Swapping side chains on a nanobody against an AraC-type domain

The target is an AraC-type arabinose-binding/dimerisation domain-containing protein from Pseudomonadota.

Target sequence: MDMTTTFIKTGECARIAVPGAGEAAEVLNEALCGAKNVRGKLHWLSAGDRLQAQAPAGGHELVYLMEGDGVISLNGKDYDVKRGAGVYLGPNEAASIRPVDGALKLFHLSVPEVRD

Starting nanobody, numbered sequentially rather than by an antibody scheme: AVQLQASGGGFVQPGGSLRLSCAASGFTSSIITMGWFRQAPGKEREFVSAINWIFGFTYYADSVKGRFTISRDNSKNTVYLQMNSLRAEDTATYYCARSRIFYFDGGLPEEFVDVWGQGTQVTVSS

Here is the predicted structure of the unmutated complex.
């Protein structure tokens, strides 16, 4: 059981190109900090990119707009949002997030359900 | 589908207190932001208060700051609005609301609400 605070230097995490969804970097996972039940990513979206987020059965996801303005599409409706907005997805829910007039920087947290 | 049930309204004298409750029911129990709106007769519905479920941030309209306190009970999927120092202008139908979209440093824009409760009447009169 992990009992120690871990500092993560997000600027040193590898940024990987994701076709159609800009770039992403894992900043929270077991390798970096011992977290077994959570996965955190930063995403950098440019014009034409979007992030498709899908919570698995039993799982939960949060997407947070760190920088930039965007559109969140959820349940067939578009929501114009500004920096600082977030969206929560419960099990089997999905949303897409895209920039409006520039780039977006997003934090994407995934939490699968812990069984028994 | 998620349903919201508001309760706790009633008649109260100026300076009095009431506590509203909003219980969520249905097949989902996870709610990111819940809050309260109110509408007096002949007026536009207005934001009162909201609480972000995961982070616990609370937000209040200026007209109620210092008098109203919003809180939550995660085990019961319930939000409470403690209303103190009530005034005649607080008279309205109060509506519970939910959104999965939120601002960490803001309230609950009405256009983000995806589930509304039935109203509960609050009347503040001498």
């Amino acid at each position: 059981m992990d009992m120690t605070t871990t500092f993560i230097k997000t600027g040193e995490c590898a940024r990987i190109a994701v076709p159609g969804a800009g770039e992403a970097a894992e900043v929270l996972n077991e390798a970096l900090c011992g977290a077994k039940n959570v996965r955190g990513k930063l995403h950098w979206l440019s014009a034409g990119d979007r992030l498709q987020a899908q919570a698995p059965a039993g799982g939960h996801e949060l997407v947070y707009l760190m920088e930039g303005d965007g559109v969140i599409s959820l349940n067939g409706k578009d929501y114009d949002v500004k920096r600082g907005a977030g969206v929560y997805l419960g099990p089997n829910e999905a949303a897409s997030i895209r920039p409006v007039d520039g780039a977006l920087k997003l934090f994407h947290l995934s939490v699968p359900e812990v069984r028994d | 589908a998620v349903q919201l049930q508001a309760s706790g309204g009633g008649f109260v004298q100026p300076g009095g207190s009431l506590r509203l409750s909003c219980a969520a029911s249905g097949f989902t129990s996870s709610i990111i932001t819940m809050g309260w709106f109110r509408q007096a007769p002949g007026k536009e519905r207005e934001f009162v208060s909201a609480i972000n479920w995961i982070f616990g941030f609370t937000y209040y309209a200026d007209s109620v700051k210092g008098r109203f306190t919003i809180s939550r009970d995660n085990s019961k999927n319930t939000v409470y609005l403690q209303m103190n120092s009530l005034r005649a202008e607080d008279t309205a139908t109060y509506y519970c609301a939910r959104s999965r979209i939120f601002y960490f440093d803001g309230g609950l824009p009405e256009e983000f609400v995806d589930v509304w409760g039935q109203g509960t009447q609050v009347t503040v009169s001498s």

All structures and binding outcomes here are computed predictions, not measurements.

Problem: In the binder's CDR3 loop, F104 rests against target Y64 and makes a backbone hydrogen bond with target G84. Does F104→Y improve complementarity at the interface?

Solution: Yes, predicted binding improves, and this becomes the working design. Tyrosine keeps both interactions, while binder R100 gains a hydrogen bond to the backbone of target Y88. The added hydroxyl has no evident partner, so the local contacts don't explain the gain.

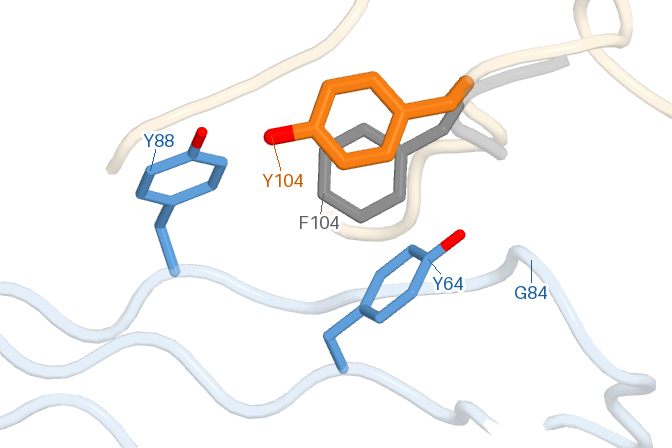
F104→Y beside target Y64, G84 and Y88, with the old side chain gray, the new one orange and target residues blue. Dashes in these pictures mark polar contacts in a single prediction; the text counts only contacts that most of the models share.

Problem: Binder S30, in CDR1, hydrogen-bonds to target E93. Does S30→L give the target a stronger partner than the working design?

Solution: No, the prediction is an equivalent one, so serine stays. Leucine finds no lasting contact, and binder I54 leaves target Y88. Apparently neither lost interaction matters much.

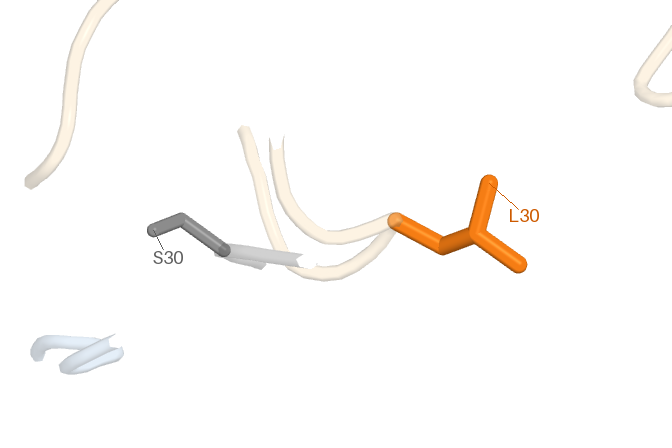
S30→L, with the old binder laid onto the new pose and no target residue near enough to draw.

Problem: Binder Y103, in CDR3, lies against target K82, G84 and A85 and hydrogen-bonds to the K82 backbone. What does Y103→W do to binding?

Solution: It impairs predicted binding and is dropped. Tryptophan still touches K82 and A85 but loses G84 and the hydrogen bond. Its larger ring probably cannot place a donor where tyrosine's hydroxyl sits.

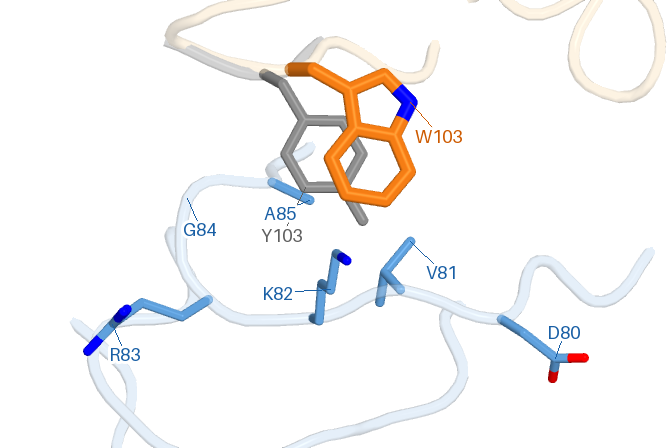
Y103→W alongside target residues D80 through A85.

Problem: Binder F112, in CDR3, covers target Y79, D80 and V81. Does F112→E compromise binding relative to the working design?

Solution: No, it is predicted to match it, and phenylalanine stays. Glutamate only grazes those residues, but binder I101 reaches target V81 and binder D114 hydrogen-bonds to target Y79. These gains may offset the missing ring.

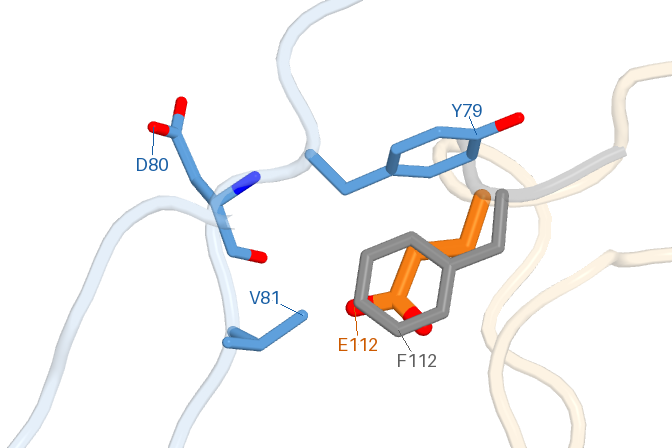
F112→E with target Y79, D80 and V81.

Problem: Binder F102, in CDR3, nestles among target L62, Y64, G86 and V87, and its backbone hydrogen-bonds with that of G86. Is the F102→Y variant worse at binding than the working design?

Solution: Yes, it is predicted to be worse, so F102 remains. Tyrosine keeps the bond and contact with G86 but loses L62, Y64 and V87. This largely hydrophobic patch likely has little room for a hydroxyl, which is also costly to bury without a partner.

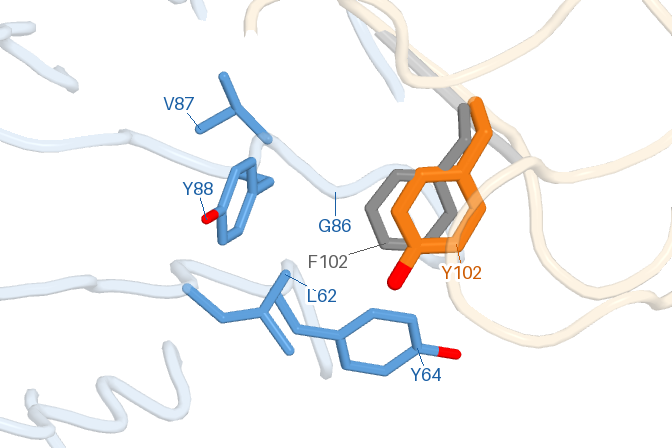
F102→Y among target L62, Y64, G86, V87 and Y88.

Problem: Binder Y103 touches target K82, G84 and A85 and donates a hydrogen bond to the K82 backbone. Does Y103→F, which removes only the hydroxyl, improve complementarity?

Solution: No, modelled binding worsens, and tyrosine stays. Phenylalanine holds on to A85 alone. Taken with the tryptophan result, this suggests that tyrosine's shape and polar tip together seat the ring along this stretch.

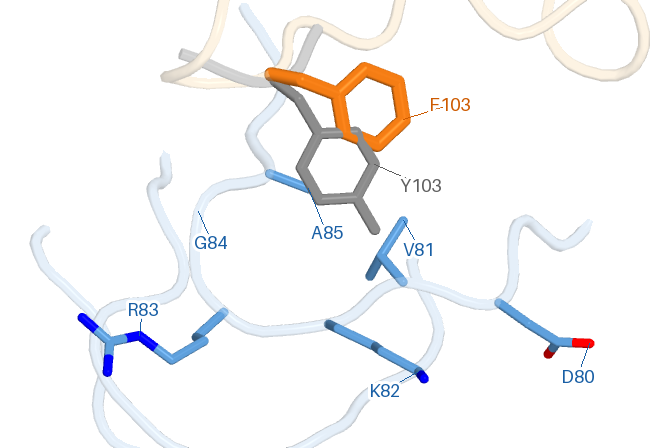
Y103→F alongside target residues D80 through A85.

Problem: Binder I101, in CDR3, sits against target I72, Y79 and V87. Would I101→H give the target a stronger partner?

Solution: No, a far weaker one is predicted, and the swap is discarded. The variant has no reliable modelled placement on the target, so its contacts are unknown. A polar, flat imidazole plausibly suits this greasy cluster poorly.

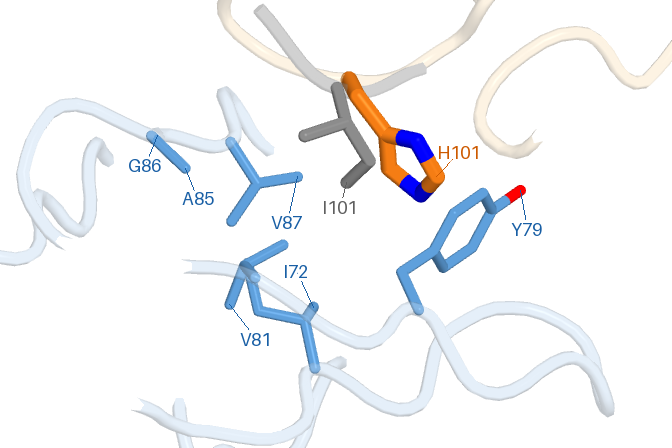
I101→H, with the variant laid onto the earlier design's pose near target I72, Y79, V81 and V87.

Problem: Binder R100, in CDR3, leans on target L74, hydrogen-bonds to the backbone of target Y88 and forms a salt bridge with target E93. What does R100→L do to binding?

Solution: It impairs computed binding, so arginine stays. Leucine still meets L74 and makes a backbone-to-backbone bond with Y88, but it cannot pair with E93. The missing salt bridge is the likely cost.

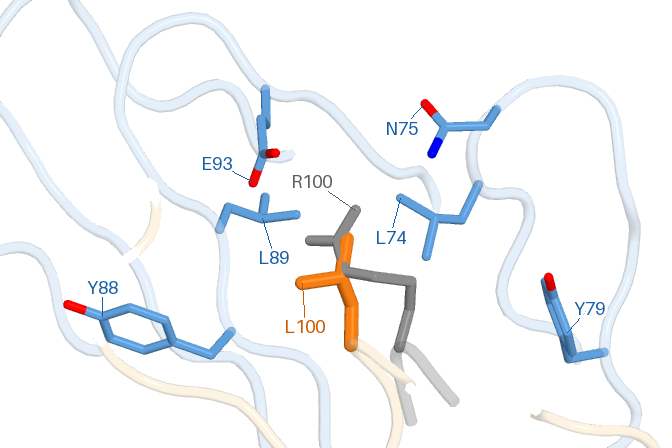
R100→L with target L74, N75, Y79, Y88, L89 and E93.

Problem: Binder I101 contacts the target's I72, Y79 and V87 cluster. Does I101→L compromise binding?

Solution: No, it matches the working design in the prediction, and isoleucine is retained. Leucine touches the same residues. Set beside histidine, it suggests that aliphatic character matters more here than where the side chain branches.

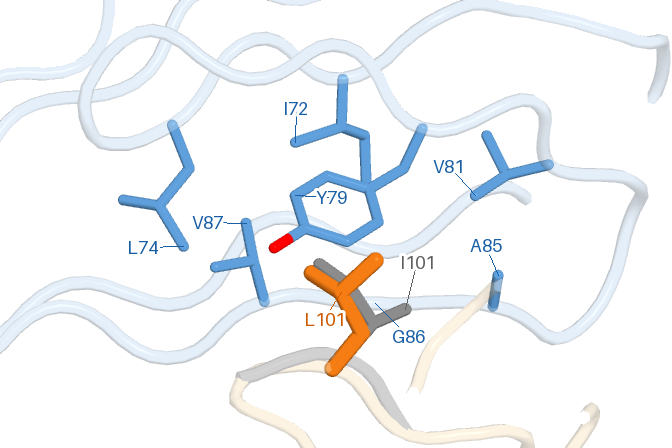
I101→L near target I72, L74, Y79, V81 and V87.

Problem: Binder F112 lies across the target strand carrying Y79, D80 and V81. Is the F112→W variant worse at binding than the working design?

Solution: No, it is predicted to be better, and W112 joins Y104 in the working design. Tryptophan rests on Y79 and V81 and hydrogen-bonds to the D80 backbone, while binder E111 gains a backbone hydrogen bond to target K77. Indole offers both a broad face and an NH donor, which probably suits this strand. The gain comes even though binder Y103 loses its bond to target K82 and binder Y104 slips off target Y64.

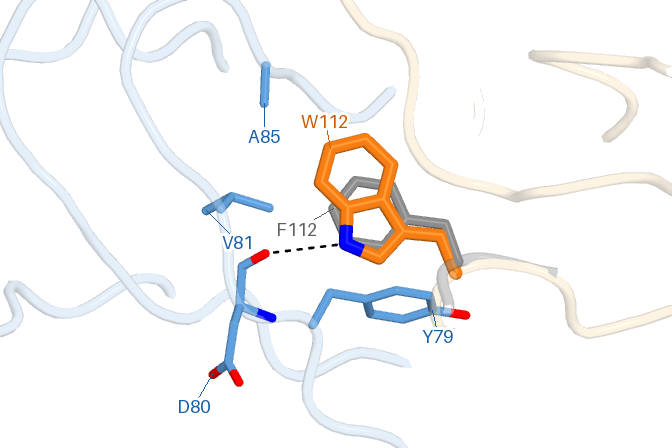
F112→W with target Y79, D80, V81 and A85.

Problem: Binder R100 still touches target L74, bonds to the target Y88 backbone and pairs with target E93. Does R100→Y improve complementarity?

Solution: No, predicted binding worsens, and R100 is kept. Tyrosine retains L74 and hydrogen-bonds to target N75, giving up Y88 and E93. Elsewhere, binder S29 hydrogen-bonds to E93, and target K77 gains a backbone hydrogen bond from binder V113 and a salt bridge with binder D114. These additions apparently cannot replace what arginine supplies.

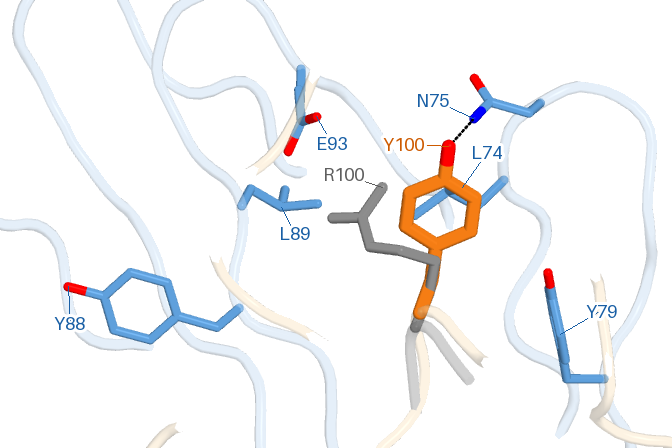
R100→Y with target L74, N75, Y79, Y88, L89 and E93.

Problem: The long, charged binder R100 spans target L74, Y88 and E93. Does R100→N give the target a stronger partner?

Solution: No, the computed result is a far weaker one, so arginine stays. Asparagine touches L74 and hydrogen-bonds to target Y79, and binder V113 gains a backbone bond to target K77, but the links to Y88 and E93 vanish. Every replacement tried here loses the salt bridge. Asparagine may fare especially badly because it also offers little nonpolar surface.

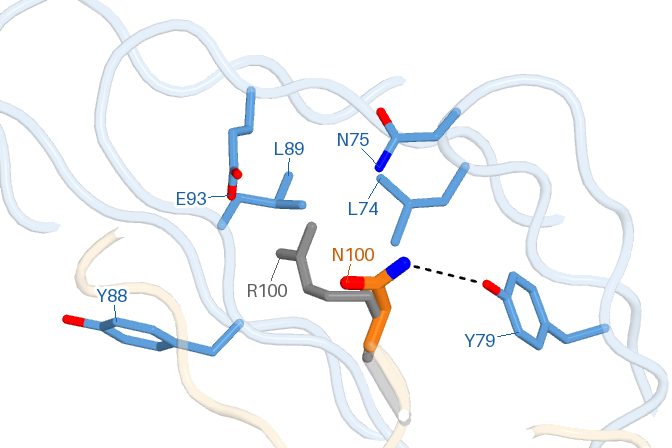
R100→N with target L74, N75, Y79, Y88, L89 and E93.

Problem: Binder I31, in CDR1, has no consistent contact with the target. What does I31→W do to binding?

Solution: It enhances predicted binding, and W31 enters the working design. Tryptophan reaches target L62 and Y88, and binder S29 also settles against Y88. Meanwhile, binder I101 trades target I72 and V87 for V81. The large ring likely helps by covering hydrophobic surface beyond isoleucine's reach.

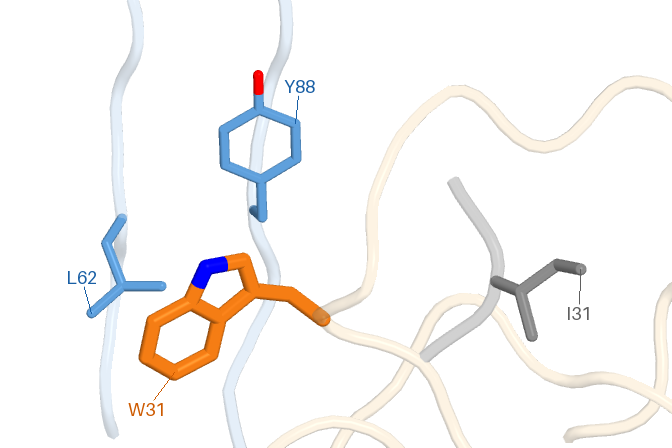
I31→W near target L62 and Y88, with the old binder laid onto the new pose.

Problem: Binder W112 now covers target Y79, D80 and V81 and hydrogen-bonds to the D80 backbone. Does W112→Y compromise binding?

Solution: Yes, it severely compromises modelled binding, so tryptophan stays. Tyrosine preserves the hydrogen bond and the V81 contact but no longer lies against Y79 or D80. Binder I101 shifts from target V81 back to I72 and V87. The hydrogen bond alone seems insufficient. Lost packing may contribute, but glutamate gives up packing here without penalty in an earlier design, so the contacts don't fully explain so large a drop.

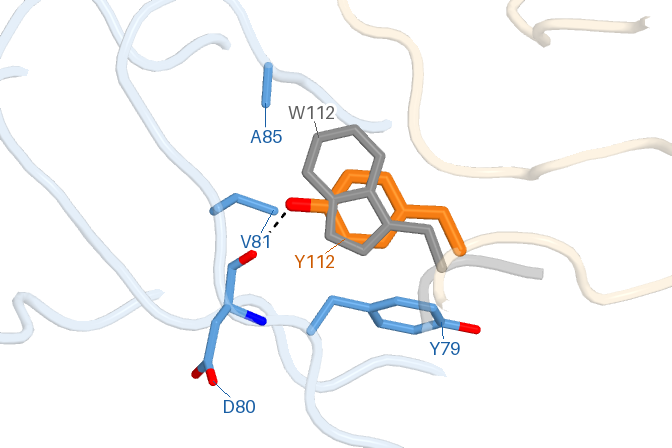
W112→Y with target Y79, D80, V81 and A85.

Problem: Binder F102 fits against target L62, Y64, G86 and V87, with a backbone hydrogen bond to G86. Is the F102→L variant worse at binding than the working design?

Solution: Yes, it is predicted to be worse and is set aside. Leucine keeps only the backbone bond, and binder Y104 loses its own backbone bond with target G84. Since tyrosine also falls short, the site seems to need a side chain that is both aromatic and nonpolar.

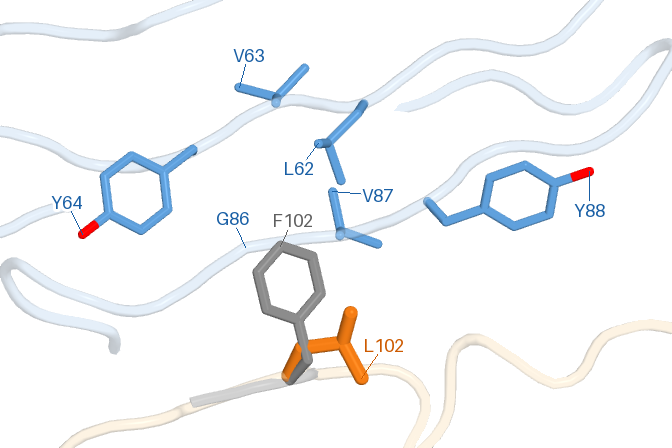
F102→L among target L62, V63, Y64, G86, V87 and Y88.

Problem: Binder V113, in CDR3, only brushes target K77. Does V113→S improve complementarity?

Solution: No, predicted binding worsens sharply, and valine stays. Serine makes no stable contact, binder E111 loses its bond to target K77, and binder W112 loses both its contact with target Y79 and its bond to target D80. In exchange, target K82 gains a backbone hydrogen bond from binder Y103 and a salt bridge with binder E110, and binder E111 meets target Y79. Valine probably acts indirectly, holding the loop in a shape that presents its neighbours to the target.

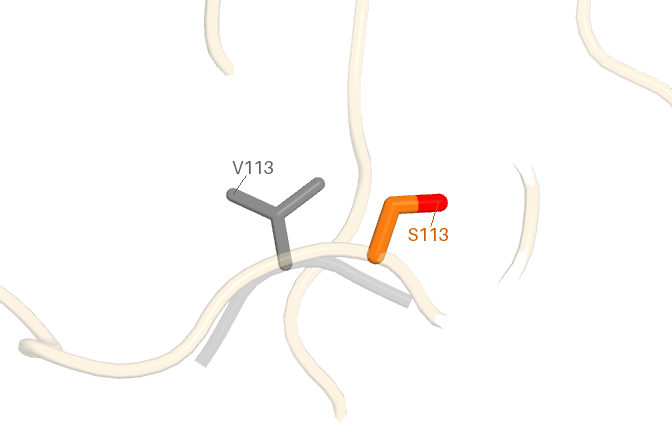
V113→S, with no target residue near enough to draw.

The best design overall carries F104→Y, F112→W and I31→W. It is predicted to bind far better than the starting nanobody, and its interface is modelled with confidence.

Final sequence: AVQLQASGGGFVQPGGSLRLSCAASGFTSSWITMGWFRQAPGKEREFVSAINWIFGFTYYADSVKGRFTISRDNSKNTVYLQMNSLRAEDTATYYCARSRIFYYDGGLPEEWVDVWGQGTQVTVSS

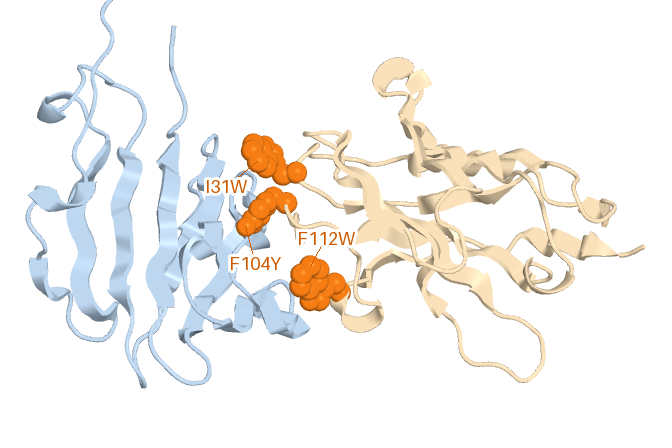
The whole final complex, with the target pale blue, the binder pale orange and the side chains that differ from the start as orange spheres.

The predictions favor a binder that lays CDR3 along the target's strands, with backbone hydrogen bonds from binder positions 102 and 104 to target G86 and G84. Along that run, they favor arginine at 100 to pair with target E93, isoleucine or leucine at 101 beside target Y79, and phenylalanine at 102 for the target's L62, Y64 and V87 patch. Tyrosine is preferred at 103, against target K82, G84 and A85, and at 104, against target Y64.

Around that core, the predictions favor tryptophan at binder position 31 to cover target L62 and Y88, and at 112 to cover target Y79 through V81 while bonding to the D80 backbone. Valine at 113 appears to support that arrangement. They argue against the neutral replacements tried at 100, histidine at 101, an added hydroxyl or a missing ring at 102, phenylalanine or tryptophan at 103, tyrosine at 112 and serine at 113.